Fitting a minibinder to a protein E-like adhesin domain

An exposed strand edge offers backbone hydrogen bonds, but a partner must also fit its side chains to the aromatic, aliphatic and charged groups nearby. That was the problem posed by our target, a surface-adhesin protein E-like domain-containing protein from Alphaproteobacteria. Every structure here was predicted, and every judgment about binding was drawn from those models without any measurement.

The target sequence was: MGMAGMFLTPAFALSLLATTGAKAQITHQWRSLDADEAQAVFFDQNSLKKVGPDSARATFAIAWKQPDDAVYPTFRIRNVSVVEEVFEGDCKAGTIAVVDRIYYSESGERLLGVRAAVTEPKVPKSPSTGMEILNLLCGGPQLLGAEFDVGAAGLVKIVRESKVMPKNGAPTP

The starting binder, 69 residues long, was: MFPKILLVFYKKNGKDFAEYVFIDSPNGVENAEFLKNYKVSSSSFDFFDDFDDDDEEEVTVYKVIPLPV

Predicted structure:
């Protein structure tokens, strides 16, 4: 009776749990880039990878103290507390583009994901958070300091529970 | 019926784009309101304002294709 596990594929289920569960055990190196009284922007240093000779990708996140609505061309998403974006930088062209976007609730539940089939590279304004993103992608100075190994819900707690001051890698109160 | 995947085609500043939208949880469906109109002003779909050179850009979604999962 308990041996129906082969079609339940315990190895497949463990494999899925291992990939997702190991993902939950994967170390994030979130570093604060910008912050104000309502939100903070983070860079995941562990996500940085080269994807070509002049190109790199990394994950960034914005977290809000209060849930809000986000409007996207085909939908409105209510109760968003975190957005993760994967940026790709072209270090020769001086551009960044969004490749992936993931919306999370206050509890850290993934609500919706978007993947670009056609990217839109843009030259960031200078100075700007976008320029800082490009510099980080292309081997600019990296921040040393406190890191946060948390998921989306943890980022919300960080923004809510501390006076996050805008500095790259700056400690939170 | 999760996950649900949509292939979305839209025009922005006279140029055609496409993206995949992944709806992979019941709370995603409950909190997402799919617009029935395919023309939106979308100055806020980038999460950094510093990338929006055309702050009041109109984005027109003109095709949405549900994909098998």
């Amino acid at each position: 009776m308990g041996m129906a596990g082969m079609f339940l594929t315990p190895a497949f289920a463990l494999s899925l749990l291992a990939t997702t569960g190991a993902k939950a055990q994967i170390t994030h190196q979130w570093r604060s880039l910008d912050a104000d009284e309502a939100q903070a922007v983070f860079f995941d240093q562990n996500s940085l990878k080269k994807v070509g000779p002049d190109s790199a990708r990394a994950t960034f996140a914005i977290a809000w103290k209060q849930p809000d609505d986000a409007v996207y061309p085909t939908f409105r998403i209510r109760n968003v507390s975190v957005v993760e974006e994967v940026f790709e930088g072209d270090c020769k062209a001086g551009t960044i583009a969004v490749v992936d976007r993931i919306y999370y609730s206050e509890s850290g539940e993934r609500l919706l994901g978007v993947r670009a089939a056609v990217t839109e590279p843009k030259v960031p304004k200078s100075p700007s958070t976008g320029m800082e993103i490009l510099n980080l992608l292309c081997g600019g100075p990296q921040l040393l300091g406190a890191e946060f190994d948390v998921g989306a819900a943890g980022l919300v707690k960080i923004v809510r529970e501390s006076k996050v001051m805008p500095k790259n890698g700056a400690p939170t109160p | 019926m999760f996950p649900k995947i949509l292939l979305v085609f839209y025009k922005k500043n006279g140029k055609d784009f496409a993206e995949y939208v992944f709806i992979d949880s019941p709370n995603g469906v409950e909190n997402a309101e799919f617009l029935k109109n395919y023309k939106v002003s979308s100055s806020s779909f980038d999460f950094f304002d510093d990338f929006d050179d055309d702050d009041e850009e109109e984005v027109t979604v003109y095709k949405v294709i549900p994909l098998p999962v």

In the starting model, the binder's second strand paired with the target from Gly113 to Val118, while a long binder loop rich in phenylalanine and aspartate reached toward target Phe87. Each variant was built on the best design so far, the template, and compared with it.

The first variant combined the loop changes Leu35Val and Phe47Asp, and was predicted to be neutral. Binder residue 35 moved from target Phe75 to Pro73 and Thr74, while residue 47 lost its contact with target Glu85. A new salt bridge from binder Asp52 to target Lys125 may have compensated. The template stayed as it was.

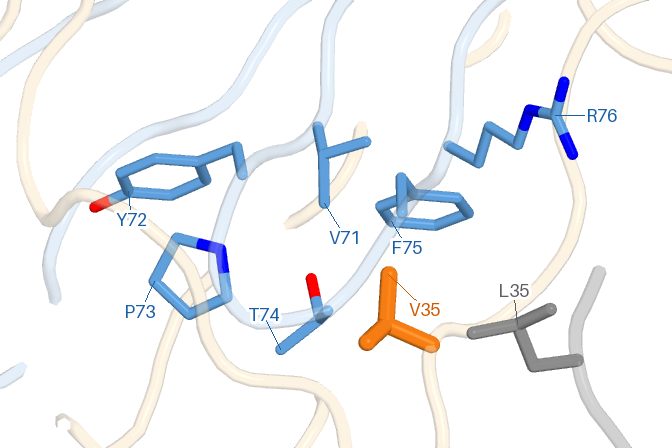
Leu35Val beside target Pro73, Thr74 and Phe75, with the old side chain gray, the new one orange and target residues blue. In every panel, a dashed line is a polar contact in that particular model; only those that persist from model to model count as bonds in the text.

Phe51Ile with Asp53Ser, both in the long loop, came out level in the prediction. The phenylalanine had rested against target Ile96, Lys122 and Pro124, whereas isoleucine found no lasting partner. Serine, like aspartate, only grazed target Lys125. The ring seemed dispensable in this setting, but neither change was kept.

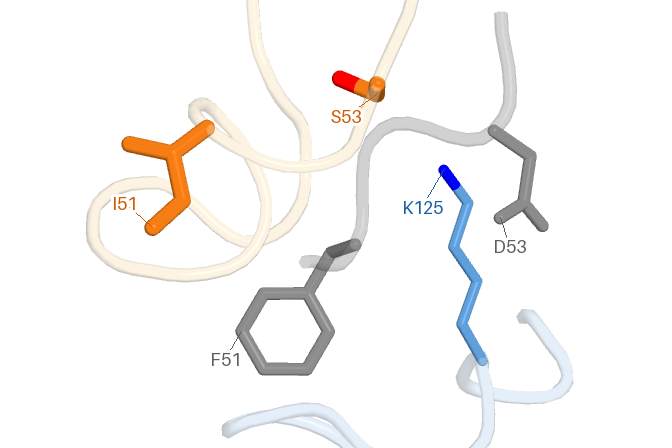
Phe51Ile and Asp53Ser with target Lys125.

Asp53Met alone also made no appreciable difference to the prediction and was set aside. It exchanged a glancing contact with target Lys125 for one with Lys122, suggesting that this position contributed little at that stage.

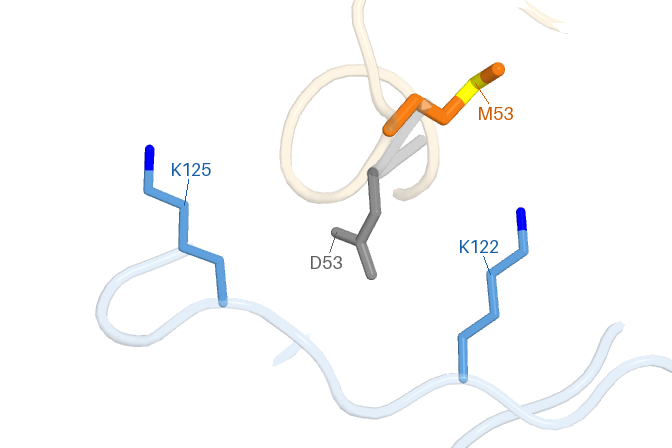
Asp53Met with target Lys122 and Lys125.

Tyr20Gln with Ser25His gave a poorer predicted binder. On the second strand, glutamine preserved the backbone hydrogen bond to target Arg115 but lost the tyrosine's contact with Ala117. In the following loop, histidine kept the hydrogen bond to target Glu109 and added packing there. Either change could have been responsible.

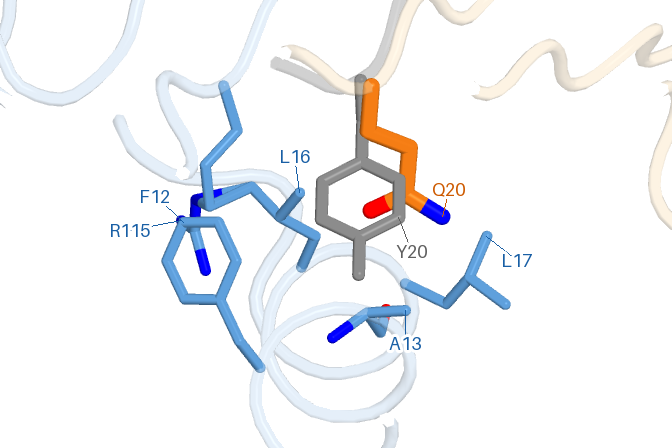
Tyr20Gln with target Phe12, Leu16, Leu17 and Arg115.

Phe17Asn and Ala18Leu, neighbors on the second strand, together came out behind in the prediction. The phenylalanine had covered target Val118 and Glu120, while asparagine scarcely reached Val118. Leucine added packing against target Ala117, but its backbone no longer bonded to Val118. This end of the strand pairing had probably loosened.

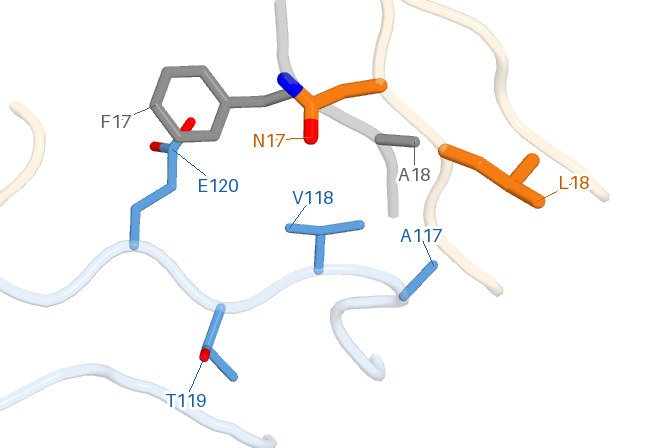
Phe17Asn and Ala18Leu along target Ala117 to Glu120.

Ser44Asp with Asp50Leu, in the long loop, was predicted to be beneficial. Residue 44 went from having no settled partner to brushing target Val71. Residue 50 left target Ser128 to nestle against Phe87 and Gly130, and formed a backbone hydrogen bond with Lys125. Nearby, binder Phe48 gained target Phe60 and Ala61. Leucine is easier to bury than a carboxylate and plausibly helped seat the loop, although the changes were not tested separately. Both entered the template.

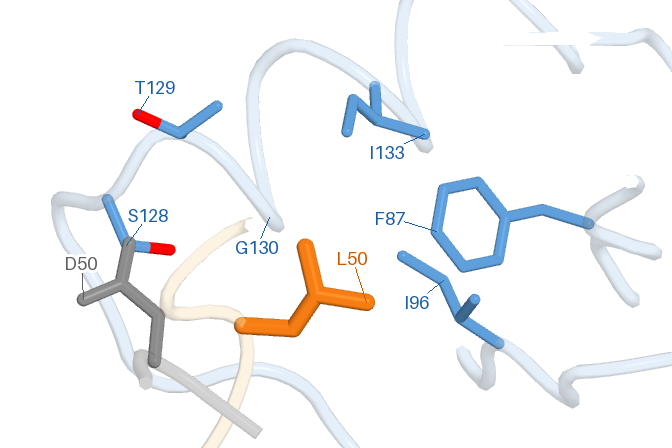
Asp50Leu among target Phe87, Ile96, Ser128 and Gly130.

The prediction for Tyr38Phe with Leu50Met fell behind this new template. Binder Tyr38, on the fourth strand, had contacted target Val71, Pro73 and Thr74 and hydrogen-bonded to the Pro73 backbone. Without the hydroxyl, only the Val71 contact survived. Methionine retained the leucine's partners and added target Ile96, so the missing hydroxyl seemed the likelier cause.

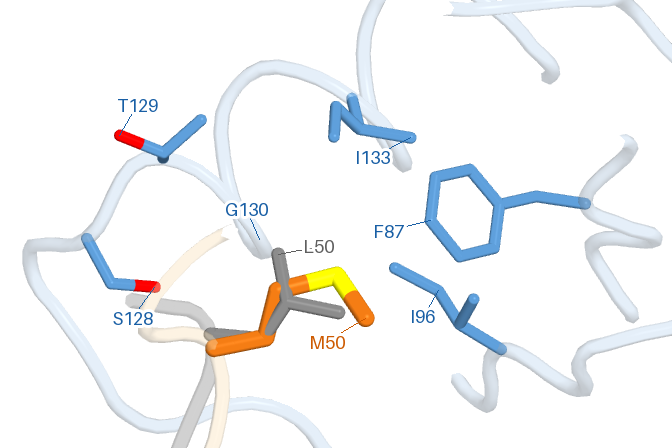
Leu50Met among target Phe87, Ile96 and Gly130.

Val21Gly with Leu50Ile was predicted to be deleterious. Valine on the second strand had leaned against target Phe75 and Leu112, which glycine hardly reached. Isoleucine kept the leucine's contacts and added target Pro124, though binder Phe47 lost target Arg101 and Tyr103. Glycine removes packing and tends to destabilize strands, but the altered loop may have mattered too.

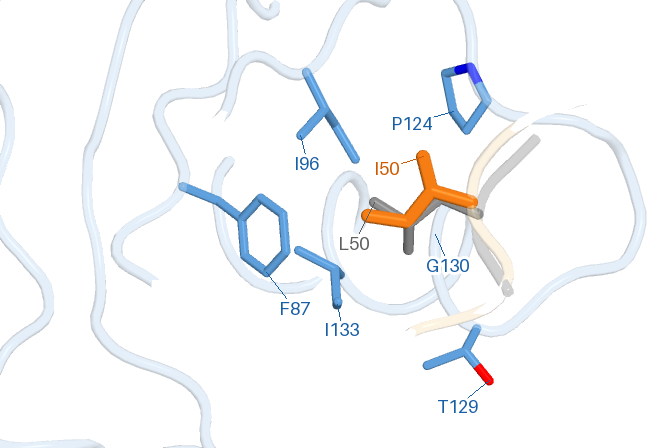
Leu50Ile among target Phe87, Pro124 and Gly130.

Ile23Asn, at the end of the second strand, made a poorer predicted binder by itself. Both side chains touched target Leu112, so the contacts offered no explanation. Possibly the amide paid for shedding water beside a leucine side chain that could offer no hydrogen bond in return.

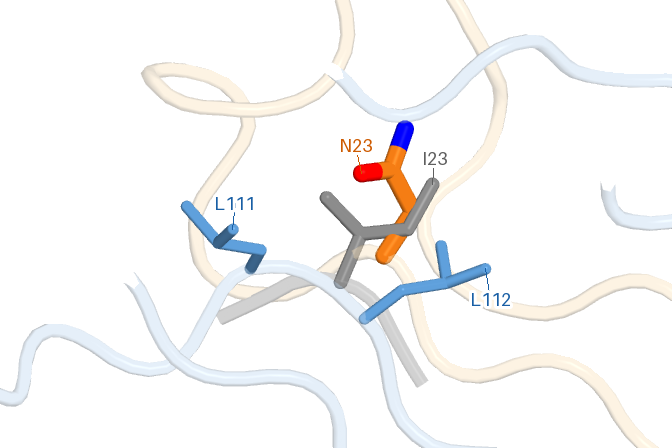
Ile23Asn beside target Leu111 and Leu112.

With Glu19Gln and Asn27Asp, the binder came out behind in the prediction. Glutamine on the second strand kept the hydrogen bond to target Thr74 and the contact with Val114, and added packing against Tyr72 and Thr74. In the binder's helix, residue 27 traded a hydrogen bond to target Glu109 for a close approach of like charges. That looked unfavorable, but the pair could not establish it as the cause.

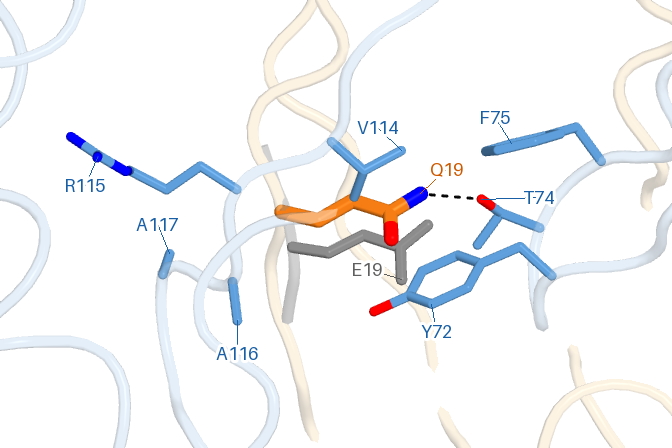
Glu19Gln with target Tyr72, Thr74 and Val114.

Tyr10Asn, on the first strand, was deleterious in the prediction. The tyrosine had lain against target Thr74, whereas the shorter asparagine only skimmed Tyr72 and Pro73. Binder Phe17 and Ala18 also lost their hold on target Val118, suggesting that the ring helped position the neighboring strand.

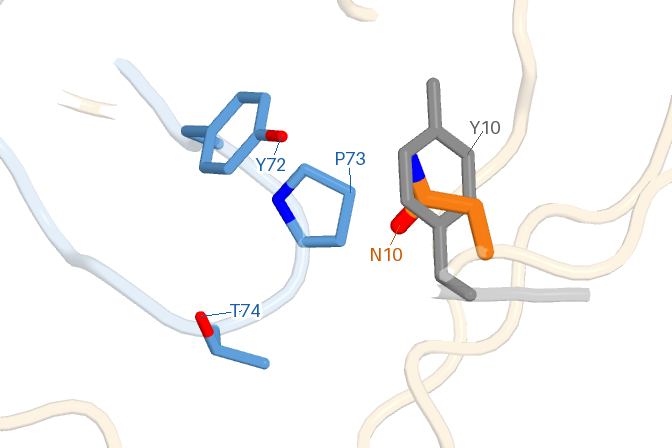
Tyr10Asn near target Tyr72, Pro73 and Thr74.

Glu19Phe yielded a poorer predicted binder. The ring contacted target Tyr72, Pro73 and Val114 but could not replace the glutamate's hydrogen bond to Thr74, and binder Tyr10 lost that threonine as well. Extra hydrophobic bulk apparently did not suit this spot.

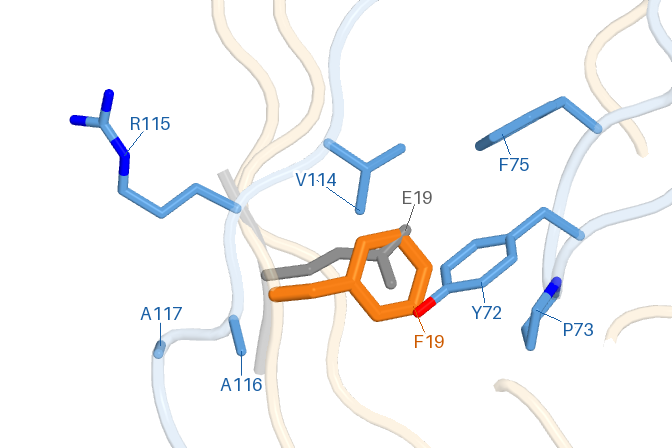
Glu19Phe with target Tyr72, Pro73 and Val114.

Phe34Trp with Phe48Tyr came out behind in the prediction. On the third strand, tryptophan kept target Phe75 and added Leu112. Tyrosine stayed in the phenylalanine's pocket, lined by target residues including Val41, Phe60, Phe87 and Ile133, and hydrogen-bonded to the backbone of Ala61 and Ile62. These gains did not explain the outcome, though binder Phe47 lost target Tyr103, perhaps a sign of crowding.

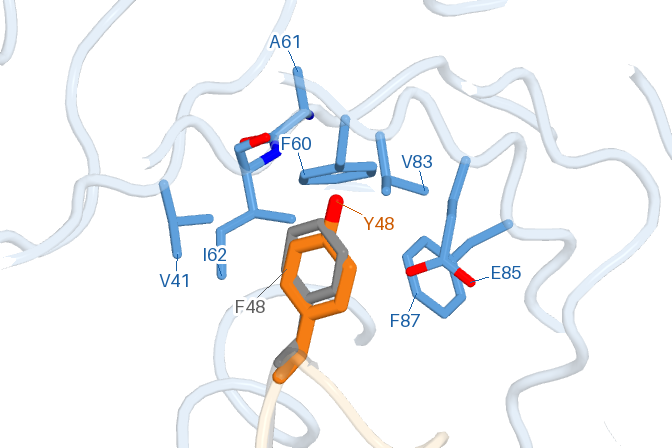
Phe48Tyr among target Val41, Phe60, Ala61, Ile62 and Phe87.

Lys12Ile with Val61Tyr, on the first and fifth strands, was predicted to be deleterious. Lysine had formed a salt bridge with target Glu120, and valine had touched target Thr74. Neither replacement found a stable partner. Binder Lys15 took up a bridge to Glu120, but contacts with target Val118 disappeared, so the cost may have been spread over several places.

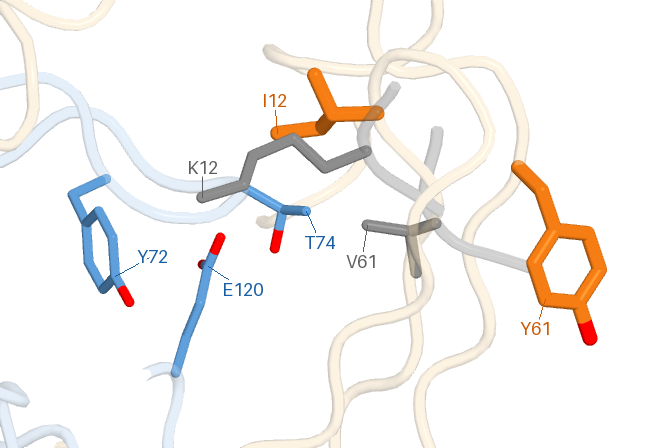
Lys12Ile and Val61Tyr with target Tyr72, Thr74 and Glu120.

Combining Val8Thr and Asp49Tyr produced a poorer predicted binder. Threonine preserved the first strand's contact with target Thr74, albeit with a more polar surface. In the long loop, tyrosine gave up the aspartate's salt bridge to target Lys125 for a faint contact with Glu85. Losing that charge pair was a plausible, unproven cause.

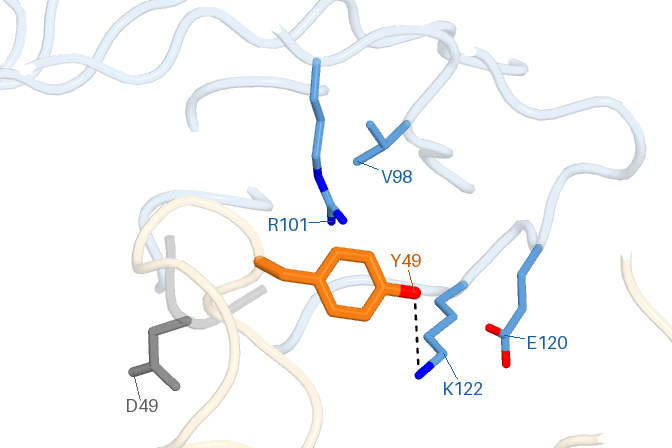
Asp49Tyr with target Val98, Arg101, Glu120 and Lys122.

Glu19Asp with Asn27Asp came out ahead in the prediction. The shorter acid at binder position 19 switched its hydrogen bond from target Thr74 to Tyr72 and sat against Tyr72 and Val114. Binder Asp27 again faced the like charge of target Glu109, but binder Asp24 and Ser25 gained hydrogen bonds to the backbone of target Leu111 and Arg110, respectively. Since Asn27Asp had also accompanied Glu19Gln, the comparison favored aspartate over glutamine at position 19, perhaps because it let the strand pairing extend. The value of Asp27 itself remained unknown, and both changes were carried forward.

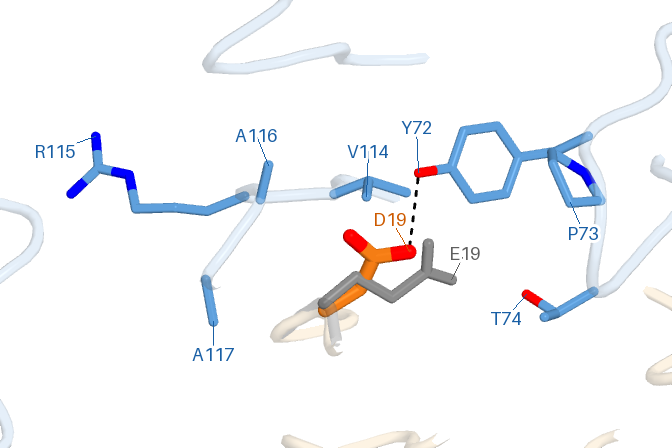
Glu19Asp with target Tyr72, Thr74 and Val114.

Tyr20Arg gave a better predicted binder and joined the template. Arginine kept the backbone hydrogen bond to target Arg115, lost the contact with Ala117 and brought its positive charge near that of Arg115. The contacts did not account for the gain. It did suggest that losing Ala117 packing was an insufficient explanation for the earlier variant containing Tyr20Gln.

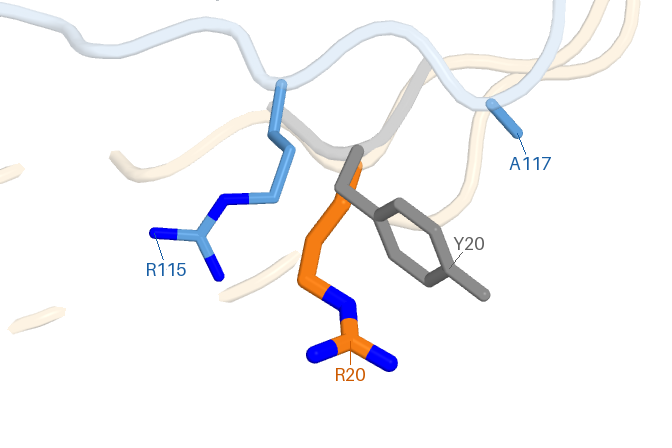
Tyr20Arg beside target Arg115 and Ala117.

Asp44Tyr, in the long loop, was predicted to be deleterious. Tyrosine settled against target Val71, which aspartate had only brushed, while binder Phe34 lost target Leu112. The local contacts gave no clear reason for the decline.

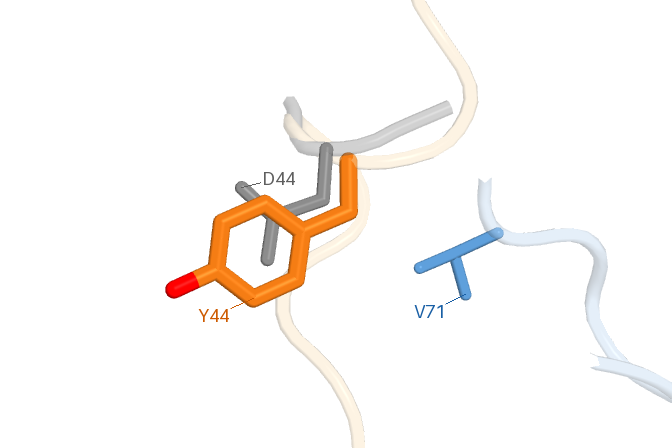
Asp44Tyr beside target Val71.

The best design overall carried Glu19Asp, Tyr20Arg, Asn27Asp, Ser44Asp and Asp50Leu. It came out far ahead of the start in the prediction, with a confidently modelled interface.

Its sequence was: MFPKILLVFYKKNGKDFADRVFIDSPDGVENAEFLKNYKVSSSDFDFFDLFDDDDEEEVTVYKVIPLPV

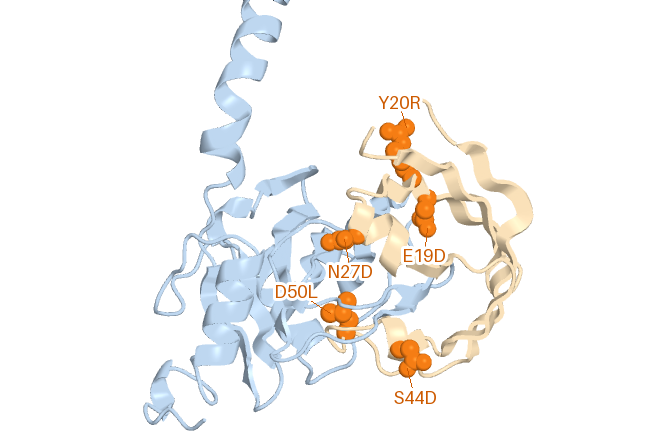
The final complex, with the target pale blue, the binder pale orange and side chains that differ from the start as orange spheres.

What did this target want? The predictions favored a binder that paired its backbone with the target's through positions 18, 20, 22 and 24, with a short acid at 19 and arginine at 20. Around that pairing they favored the ring of binder Tyr10 near target Thr74 and the hydrophobic binder Ile23 against target Leu112. Paired changes also suggested keeping binder Phe17 and Val21 for packing, Tyr38 with its hydroxyl, and Lys12 and Asp49 opposite target Glu120 and Lys125.

In the long loop, the favored design set binder Phe47 against target Trp64 and Tyr103, and Phe48 and Leu50 against the hydrophobic surface around target Phe87, with aspartate preferred over tyrosine at binder position 44. The predictions argued against putting asparagine at binder positions 10 or 23 and against a bulky ring at 19. They also discouraged adding bulk merely to touch more of the target, since several variants whose new side chains did so still came out behind.